# Substitutions in a nanobody against a bacterial HPt domain-containing protein

The target, a bacterial HPt domain-containing protein: MDLTGNNAGGHNVSKVESNVDFDELLERVGGDAEFLQELFDIFLEDSVNLLSEIKENIASGDNEALQRTAHKLKGSISNFVPTGPVFDAAKSLEFMGRENELDAADTGYQQLTEHLTDLHSTIKQYGDNLA

The starting nanobody, numbered sequentially along its chain: QVQLVESGGGSVQAGGSLRLSCAASGTTLSTYTIGWFRQAPGKEREGVAALYADFNYGYYADSVKGRFTVSLDNAKNTVYLQMNSLKPEDTALYYCAATTKVPRGKDVFKVMDYWGQGTQVTVSA

The predicted pose of the binder on its target:
Amino acid sequence: MDLTGNNAGGHNVSKVESNVDFDELLERVGGDAEFLQELFDIFLEDSVNLLSEIKENIASGDNEALQRTAHKLKGSISNFVPTGPVFDAAKSLEFMGRENELDAADTGYQQLTEHLTDLHSTIKQYGDNLA
Amino acid sequence: QVQLVESGGGSVQAGGSLRLSCAASGTTLSTYTIGWFRQAPGKEREGVAALYADFNYGYYADSVKGRFTVSLDNAKNTVYLQMNSLKPEDTALYYCAATTKVPRGKDVFKVMDYWGQGTQVTVSA
């Protein structure tokens, strides 16, 4: 089961809504696809951990921790995808934490999980297609 | 005109910590690769850590892994080298350097374009 429970297959190229510009990213690492894959592997692992912390921050009502953790995840996302729905979802949770306005935080967390799962799938599919 | 200015050096006892700073002017470091180097008396200059700022990814020489951490404060345009568990063997003149190139691994230390003037770190037994 992936982050959303969605196992629709790995060939869905219509997921360009994640706004990952792989050609631009490859250029930023000097054309070194193995280096880019190494950076992606670190991101995939770190983002799962940060998402789990966000869930805990919301459950405990700790708005300051939510702000800090969402900020950290937003920064990590922006290294690869500086705009789009996954970035916006993390930014929204950061704002909720900053303003101590947690009424919508559970919904925000669900939206972040869905978009992050889509991003994860897009990144993993790219790695599978490099061969 | 790109300039790099190191600070934060000093004398500490073995086991202690120091944080070095590398402040940049004339450019924004957020898309640079920034390296930290050191040169002990009578030895060749060696790379110890690098930050690929664009990805917030740190690469470390084996001799400093787990003890040194490199980071960037974008708002201050400053790279830090946090040095923990310092040993007498860490005594050296420390330099920061920067490039727009992104070679992987230890090759990163061979491509630096801009250099600071260095800050001294002395670790007493």

Every structure and binding effect described here is a computed prediction, and nothing has been measured.

## Phenylalanine 55 to isoleucine, arginine 104 to tryptophan

What happens when the binder gives up a ring in its CDR2 loop and gains one in CDR3?

Prediction: The pair is predicted to be strongly deleterious. In the starting design, Phe55 nestles among the target's Leu25, Arg28, Val29, Leu39 and Phe80. Arg104 forms salt bridges with target Asp32 and Glu34 and lies against Phe35. The variant has no reliable binding pose, and either the lost ring or the lost charge could be responsible.

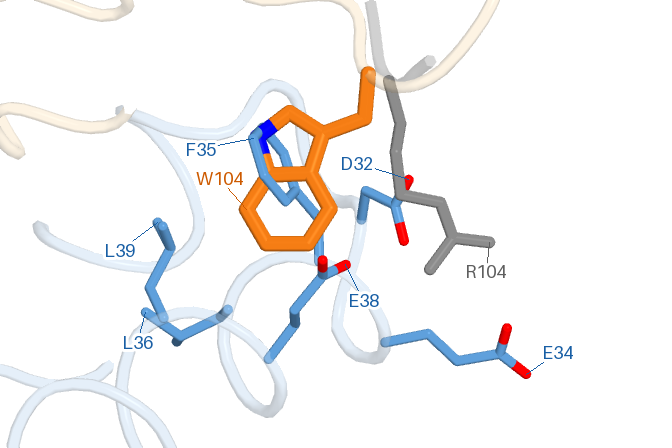
Arginine 104 to tryptophan, overlaid on the earlier pose, with the old side chain gray, the new one orange and target residues, including Asp32, Glu34 and Phe35, blue. The close-ups each come from a single predicted structure, whose polar contacts are dashed; the text follows the consensus of the predictions, so the two can differ.

## Tyrosine 57 to arginine, arginine 104 to tyrosine

Can the two loops trade side chains?

Prediction: This exchange is predicted to be highly deleterious. Binder Tyr57 ordinarily covers the target's Phe35, Leu39 and Ile42 and hydrogen-bonds to Glu38. No dependable complex emerges after the swap, perhaps because it puts a charge beside that nonpolar patch while removing the one that pairs with target Asp32 and Glu34.

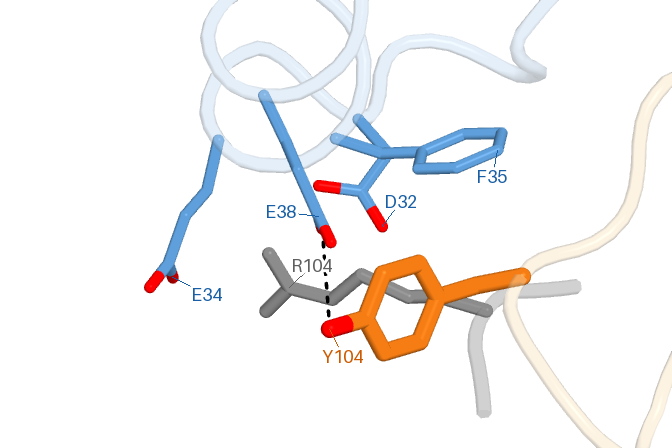
Arginine 104 to tyrosine, beside target Asp32, Glu34, Phe35 and Glu38.

## Phenylalanine 55 to leucine, tyrosine 57 to histidine

How do two fairly conservative CDR2 substitutions fare?

Prediction: Together they are predicted to be severely deleterious. Leucine is hydrophobic but lacks phenylalanine's broad face, and histidine is smaller and more polar than tyrosine. Both original rings touch target Leu39, so coverage of that region may suffer, though the variant's placement is too uncertain to tell.

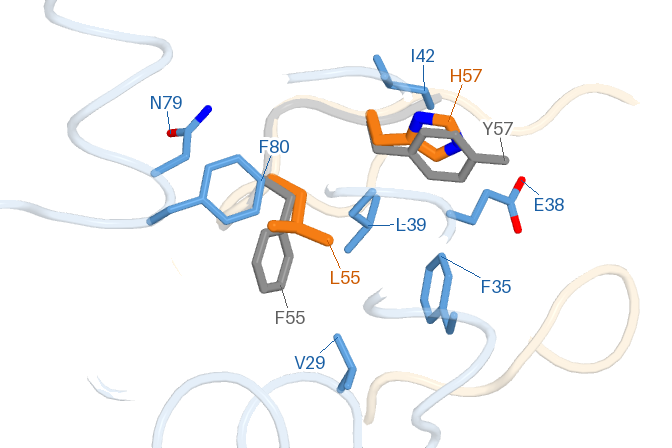
Phenylalanine 55 to leucine and tyrosine 57 to histidine, overlaid on the earlier pose near target Phe35, Leu39 and Phe80.

## Phenylalanine 55 to valine, valine 102 to leucine

What if a CDR2 side chain shrinks while one in CDR3 grows?

Prediction: A strongly deleterious effect is predicted. Binder Phe55 and Val102 both touch target Val29 before the change, and afterwards the nanobody cannot be placed with confidence. Leucine's extra carbon plausibly falls short of replacing an aromatic ring.

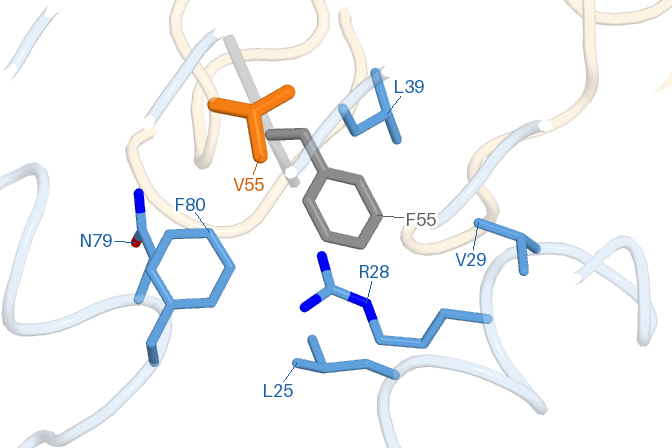
Phenylalanine 55 to valine, among target Leu25, Val29, Leu39 and Phe80.

## Aspartate 54 to serine

What follows when a CDR2 carboxylate becomes a small hydroxyl?

Prediction: The substitution is predicted to be sharply deleterious. Binder Asp54 forms a salt bridge with target Arg28, which serine cannot reproduce, and no convincing pose remains. Since nothing else changes, the starting interface appears to depend on this charge pair.

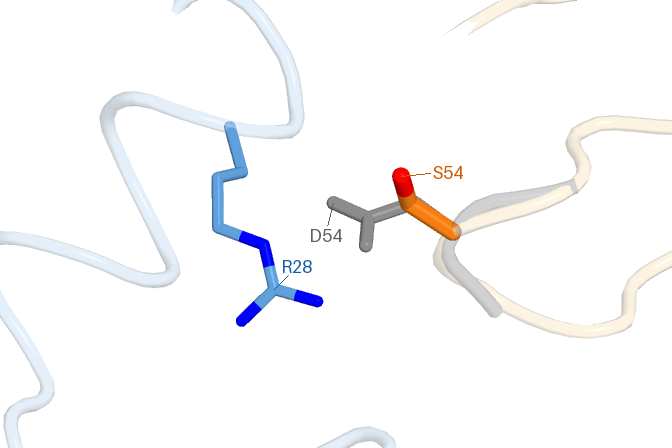
Aspartate 54 to serine, overlaid on the earlier pose beside target Arg28.

## Tyrosine 52 to tryptophan, arginine 104 to asparagine

How does the binder respond to a larger ring in CDR2 and a short amide in CDR3?

Prediction: The combination is predicted to be strongly deleterious. Both original residues rest against target Phe35, and the variant finds no trustworthy pose. Asparagine lacks the reach and charge for Arg104's salt bridges, and tryptophan may fit poorly, but the two effects cannot be separated.

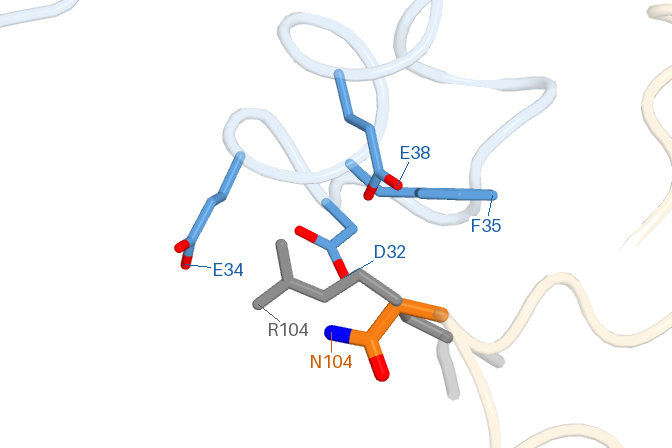
Arginine 104 to asparagine, with target Asp32, Glu34, Phe35 and Glu38.

## Proline 103 to histidine

What does replacing a rigid CDR3 proline do?

Prediction: It is predicted to be essentially neutral. Neither residue makes a steady contact with the target, which probably explains the tolerance. Neighbouring Val102 picks up a contact with target Phe35, to no clear advantage, so the starting sequence remains the working design.

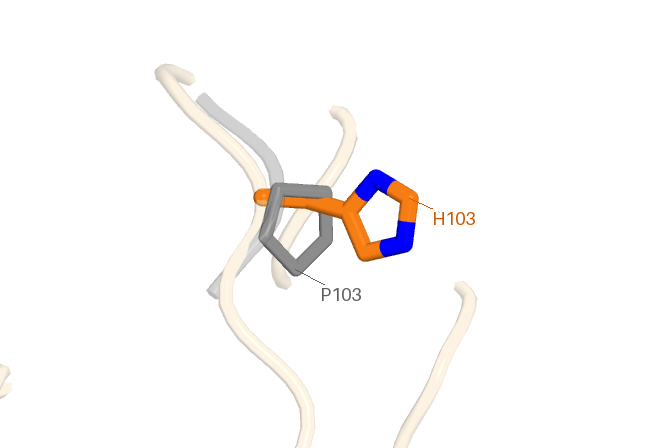
Proline 103 to histidine, with no target residue near enough to draw.

## Tyrosine 52 to tryptophan, aspartate 54 to asparagine

What comes of enlarging a ring and neutralizing an acid, both in CDR2?

Prediction: These substitutions are predicted to be highly deleterious. They alter the binder's partner for target Phe35 and remove its salt bridge to Arg28, leaving the pose unresolved. Losing that bridge without compensation is a plausible cause, although the tryptophan may also contribute.

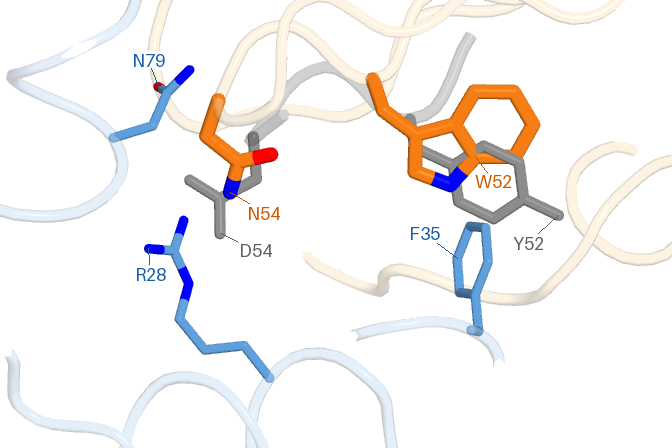
Tyrosine 52 to tryptophan and aspartate 54 to asparagine, near target Arg28, Phe35 and Asn79.

## Aspartate 54 to serine, threonine 100 to aspartate

Can a negative charge move from CDR2 to CDR3?

Prediction: The move is predicted to be severely deleterious. Binder Thr100 has no lasting target contact in the working design, and an aspartate there apparently cannot stand in for Asp54 opposite target Arg28. As with serine alone, no reliable complex forms.

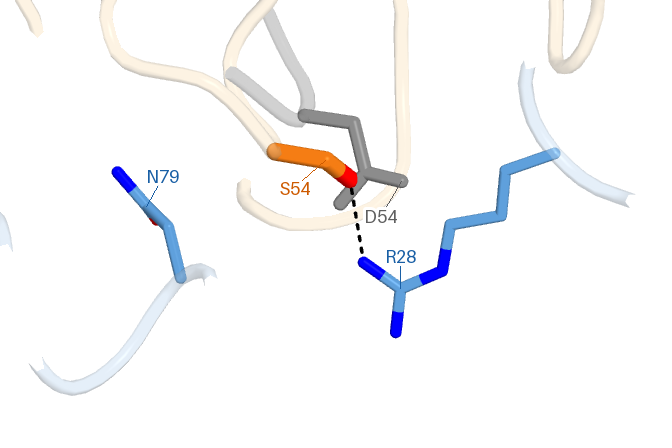
Aspartate 54 to serine, with target Arg28 and Asn79.

## Aspartate 54 to asparagine, valine 102 to tryptophan

What about an amide in CDR2 together with a large ring in CDR3?

Prediction: This variant is predicted to be beneficial, and it becomes the working design. Where Val102 touched only target Val29, Trp102 lies against Leu25, Arg28, Val29, Leu36 and Leu39, and its backbone hydrogen-bonds to that of Arg28. The pose shifts, and binder Phe55 loses Leu25, Arg28 and Val29 while keeping Leu39 and Phe80. Position 54 gives up its salt bridge and now touches and hydrogen-bonds to target Asn79.

The broad indole seems to take over much of the hydrophobic patch, which may make the salt bridge dispensable. Neither substitution is tested alone, however, so the credit belongs to the pair.

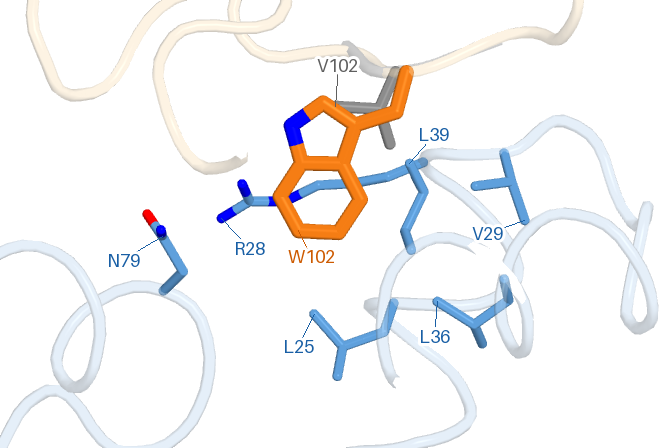
Valine 102 to tryptophan, with the old binder overlaid on the new pose, among target Leu25, Arg28, Val29, Leu36 and Leu39.

## Asparagine 54 to glutamine

Does the length of this amide matter?

Prediction: Lengthening it is predicted to be about neutral. Gln54 keeps the packing and hydrogen bond with target Asn79 and adds a bond from its own backbone. Either amide seems to suit this polar partner, and the working design keeps Asn54.

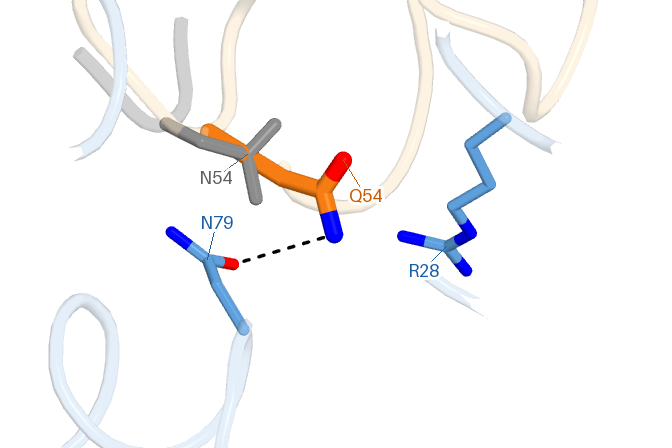
Asparagine 54 to glutamine, beside target Arg28 and Asn79.

## Asparagine 54 to histidine, tryptophan 102 to leucine

What if position 54 gains a ring and position 102 becomes aliphatic?

Prediction: The net effect is predicted to be deleterious. Binder His54 hydrogen-bonds to target Arg28 and Asn79 and touches Phe80, while binder Thr31, Phe55 and Tyr57 also gain contacts. Leu102 keeps the backbone bond and stays against target Arg28 and Val29, but no longer reaches Leu25, Leu36 or Leu39. The lost hydrophobic coverage may outweigh the gains, so new hydrogen bonds alone are a poor guide.

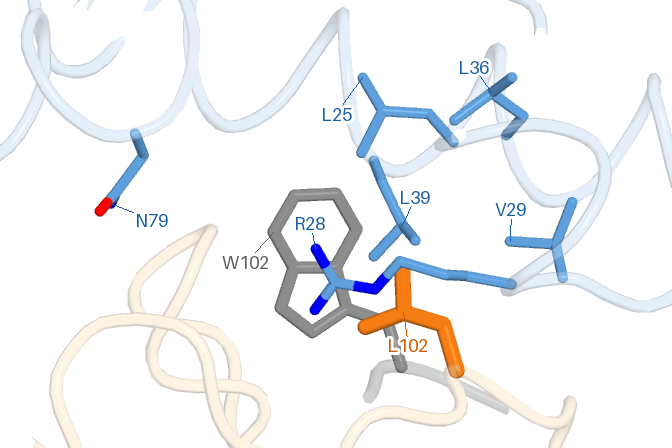
Tryptophan 102 to leucine, among target Leu25, Arg28, Val29, Leu36 and Leu39.

## Asparagine 54 to phenylalanine, phenylalanine 55 to aspartate

Can the CDR2 phenylalanine move back one position, with an acid taking its place?

Prediction: This rearrangement is predicted to be strongly deleterious. No credible pose results, so the explanation rests on chemistry. A phenyl side chain cannot hydrogen-bond to target Asn79, and a carboxylate would be costly to bury against target Leu39 and Phe80.

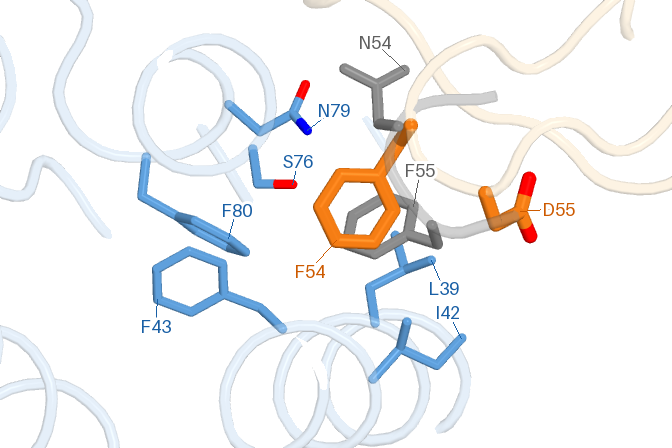
Asparagine 54 to phenylalanine and phenylalanine 55 to aspartate, near target Leu39, Asn79 and Phe80.

## Phenylalanine 55 to isoleucine, arginine 104 to tyrosine

With Trp102 in place, how do substitutions at these two positions fare?

Prediction: They are predicted to be highly deleterious. In the working design, Phe55 meets target Leu39 and Phe80, while Arg104 lies against Phe35 and now pairs with Asp32 and Glu38. The variant lacks a well-defined pose, suggesting that at least one of these roles still matters after the shift.

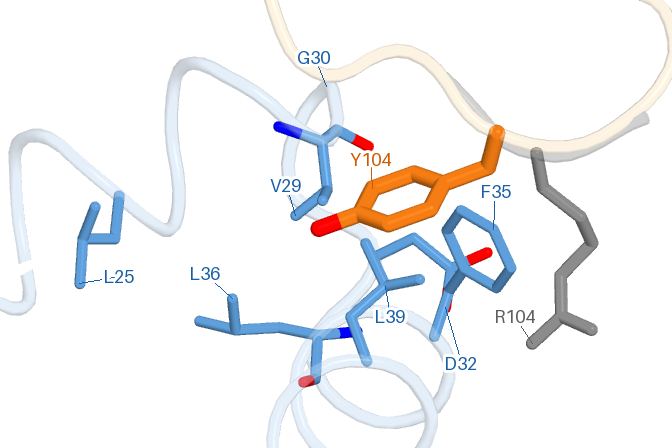
Arginine 104 to tyrosine, overlaid on the earlier pose near target Val29, Asp32 and Phe35.

## Proline 103 to histidine, lysine 106 to glutamate

What happens when the proline is replaced alongside a charge reversal in CDR3?

Prediction: The two are predicted to be beneficial together, and both enter the working design. Pro103 only grazes target Arg28, Val29 and Phe35, whereas His103 hydrogen-bonds to the Arg28 backbone and settles against Val29 and Gly30. Binder Trp102 also reaches target Phe80.

Unlike proline, histidine can donate a hydrogen bond. It is neutral in the starting design, so the shifted pose may be what brings a partner within reach. Position 106 makes no steady contact before or after, but a longer-range effect of its charge cannot be excluded.

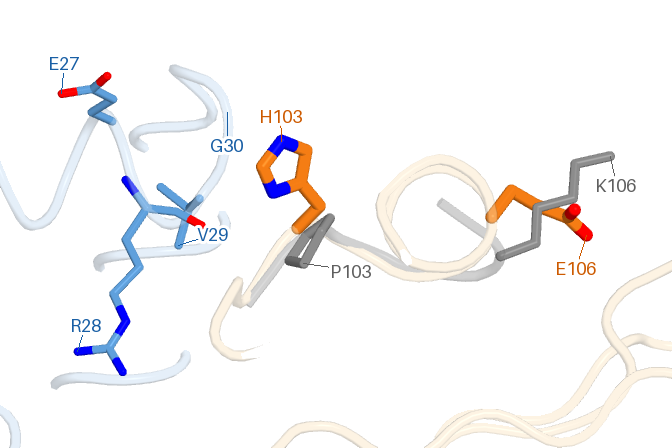
Proline 103 to histidine and lysine 106 to glutamate, with target Glu27, Arg28, Val29 and Gly30.

## Tyrosine 57 to methionine

How does a flexible, nonpolar chain compare with this CDR2 ring?

Prediction: Methionine is predicted to be beneficial and is carried forward. In the working design, Tyr57 touches target Phe35 and Ile42 and no longer has its original hydrogen bond to Glu38. Met57 keeps Phe35 and trades Ile42 for Leu39, while binder Phe55 gains contact with target Asn79. A pliable side chain may fit the shifted interface better than a rigid ring.

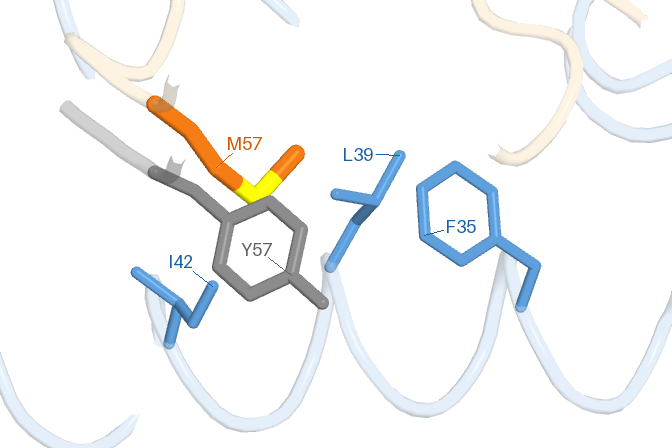
Tyrosine 57 to methionine, beside target Phe35, Leu39 and Ile42.

## What this target wants from a binder

The best design overall: QVQLVESGGGSVQAGGSLRLSCAASGTTLSTYTIGWFRQAPGKEREGVAALYANFNMGYYADSVKGRFTVSLDNAKNTVYLQMNSLKPEDTALYYCAATTKWHRGEDVFKVMDYWGQGTQVTVSA

It carries Asn54, Met57, Trp102, His103 and Glu106, a set predicted to be strongly beneficial relative to the start, and its interface is modelled with confidence.

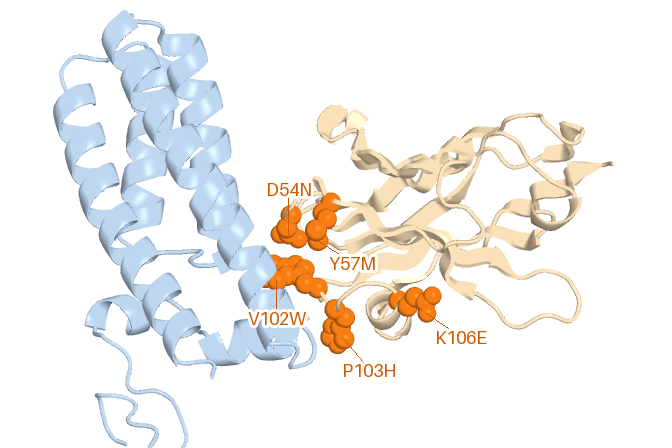
The whole final complex, with the target pale blue, the binder pale orange and side chains that differ from the start as orange spheres.

The predictions favor broad hydrophobic coverage of the target's helices. That means a large aromatic at binder position 102 against target Leu25, Val29, Leu39 and Phe80, and phenylalanine at 55 against Leu39 and Phe80. Flexible methionine at 57 spans target Phe35 and Leu39, and binder Tyr52 also rests on Phe35.

Around this core, they favor matched polar groups: arginine at 104 for target Asp32 and Glu38, an amide at 54 for Asn79, and histidine at 103 for the Arg28 backbone. The separate value of binder Glu106 is unknown.

They disfavor removing the Asp54 salt bridge from the starting interface without compensation. Every variant that replaces Tyr52, Phe55 or Arg104, shrinks Trp102, or puts arginine or histidine at 57 also fares worse, although each carries a second substitution that may share the blame.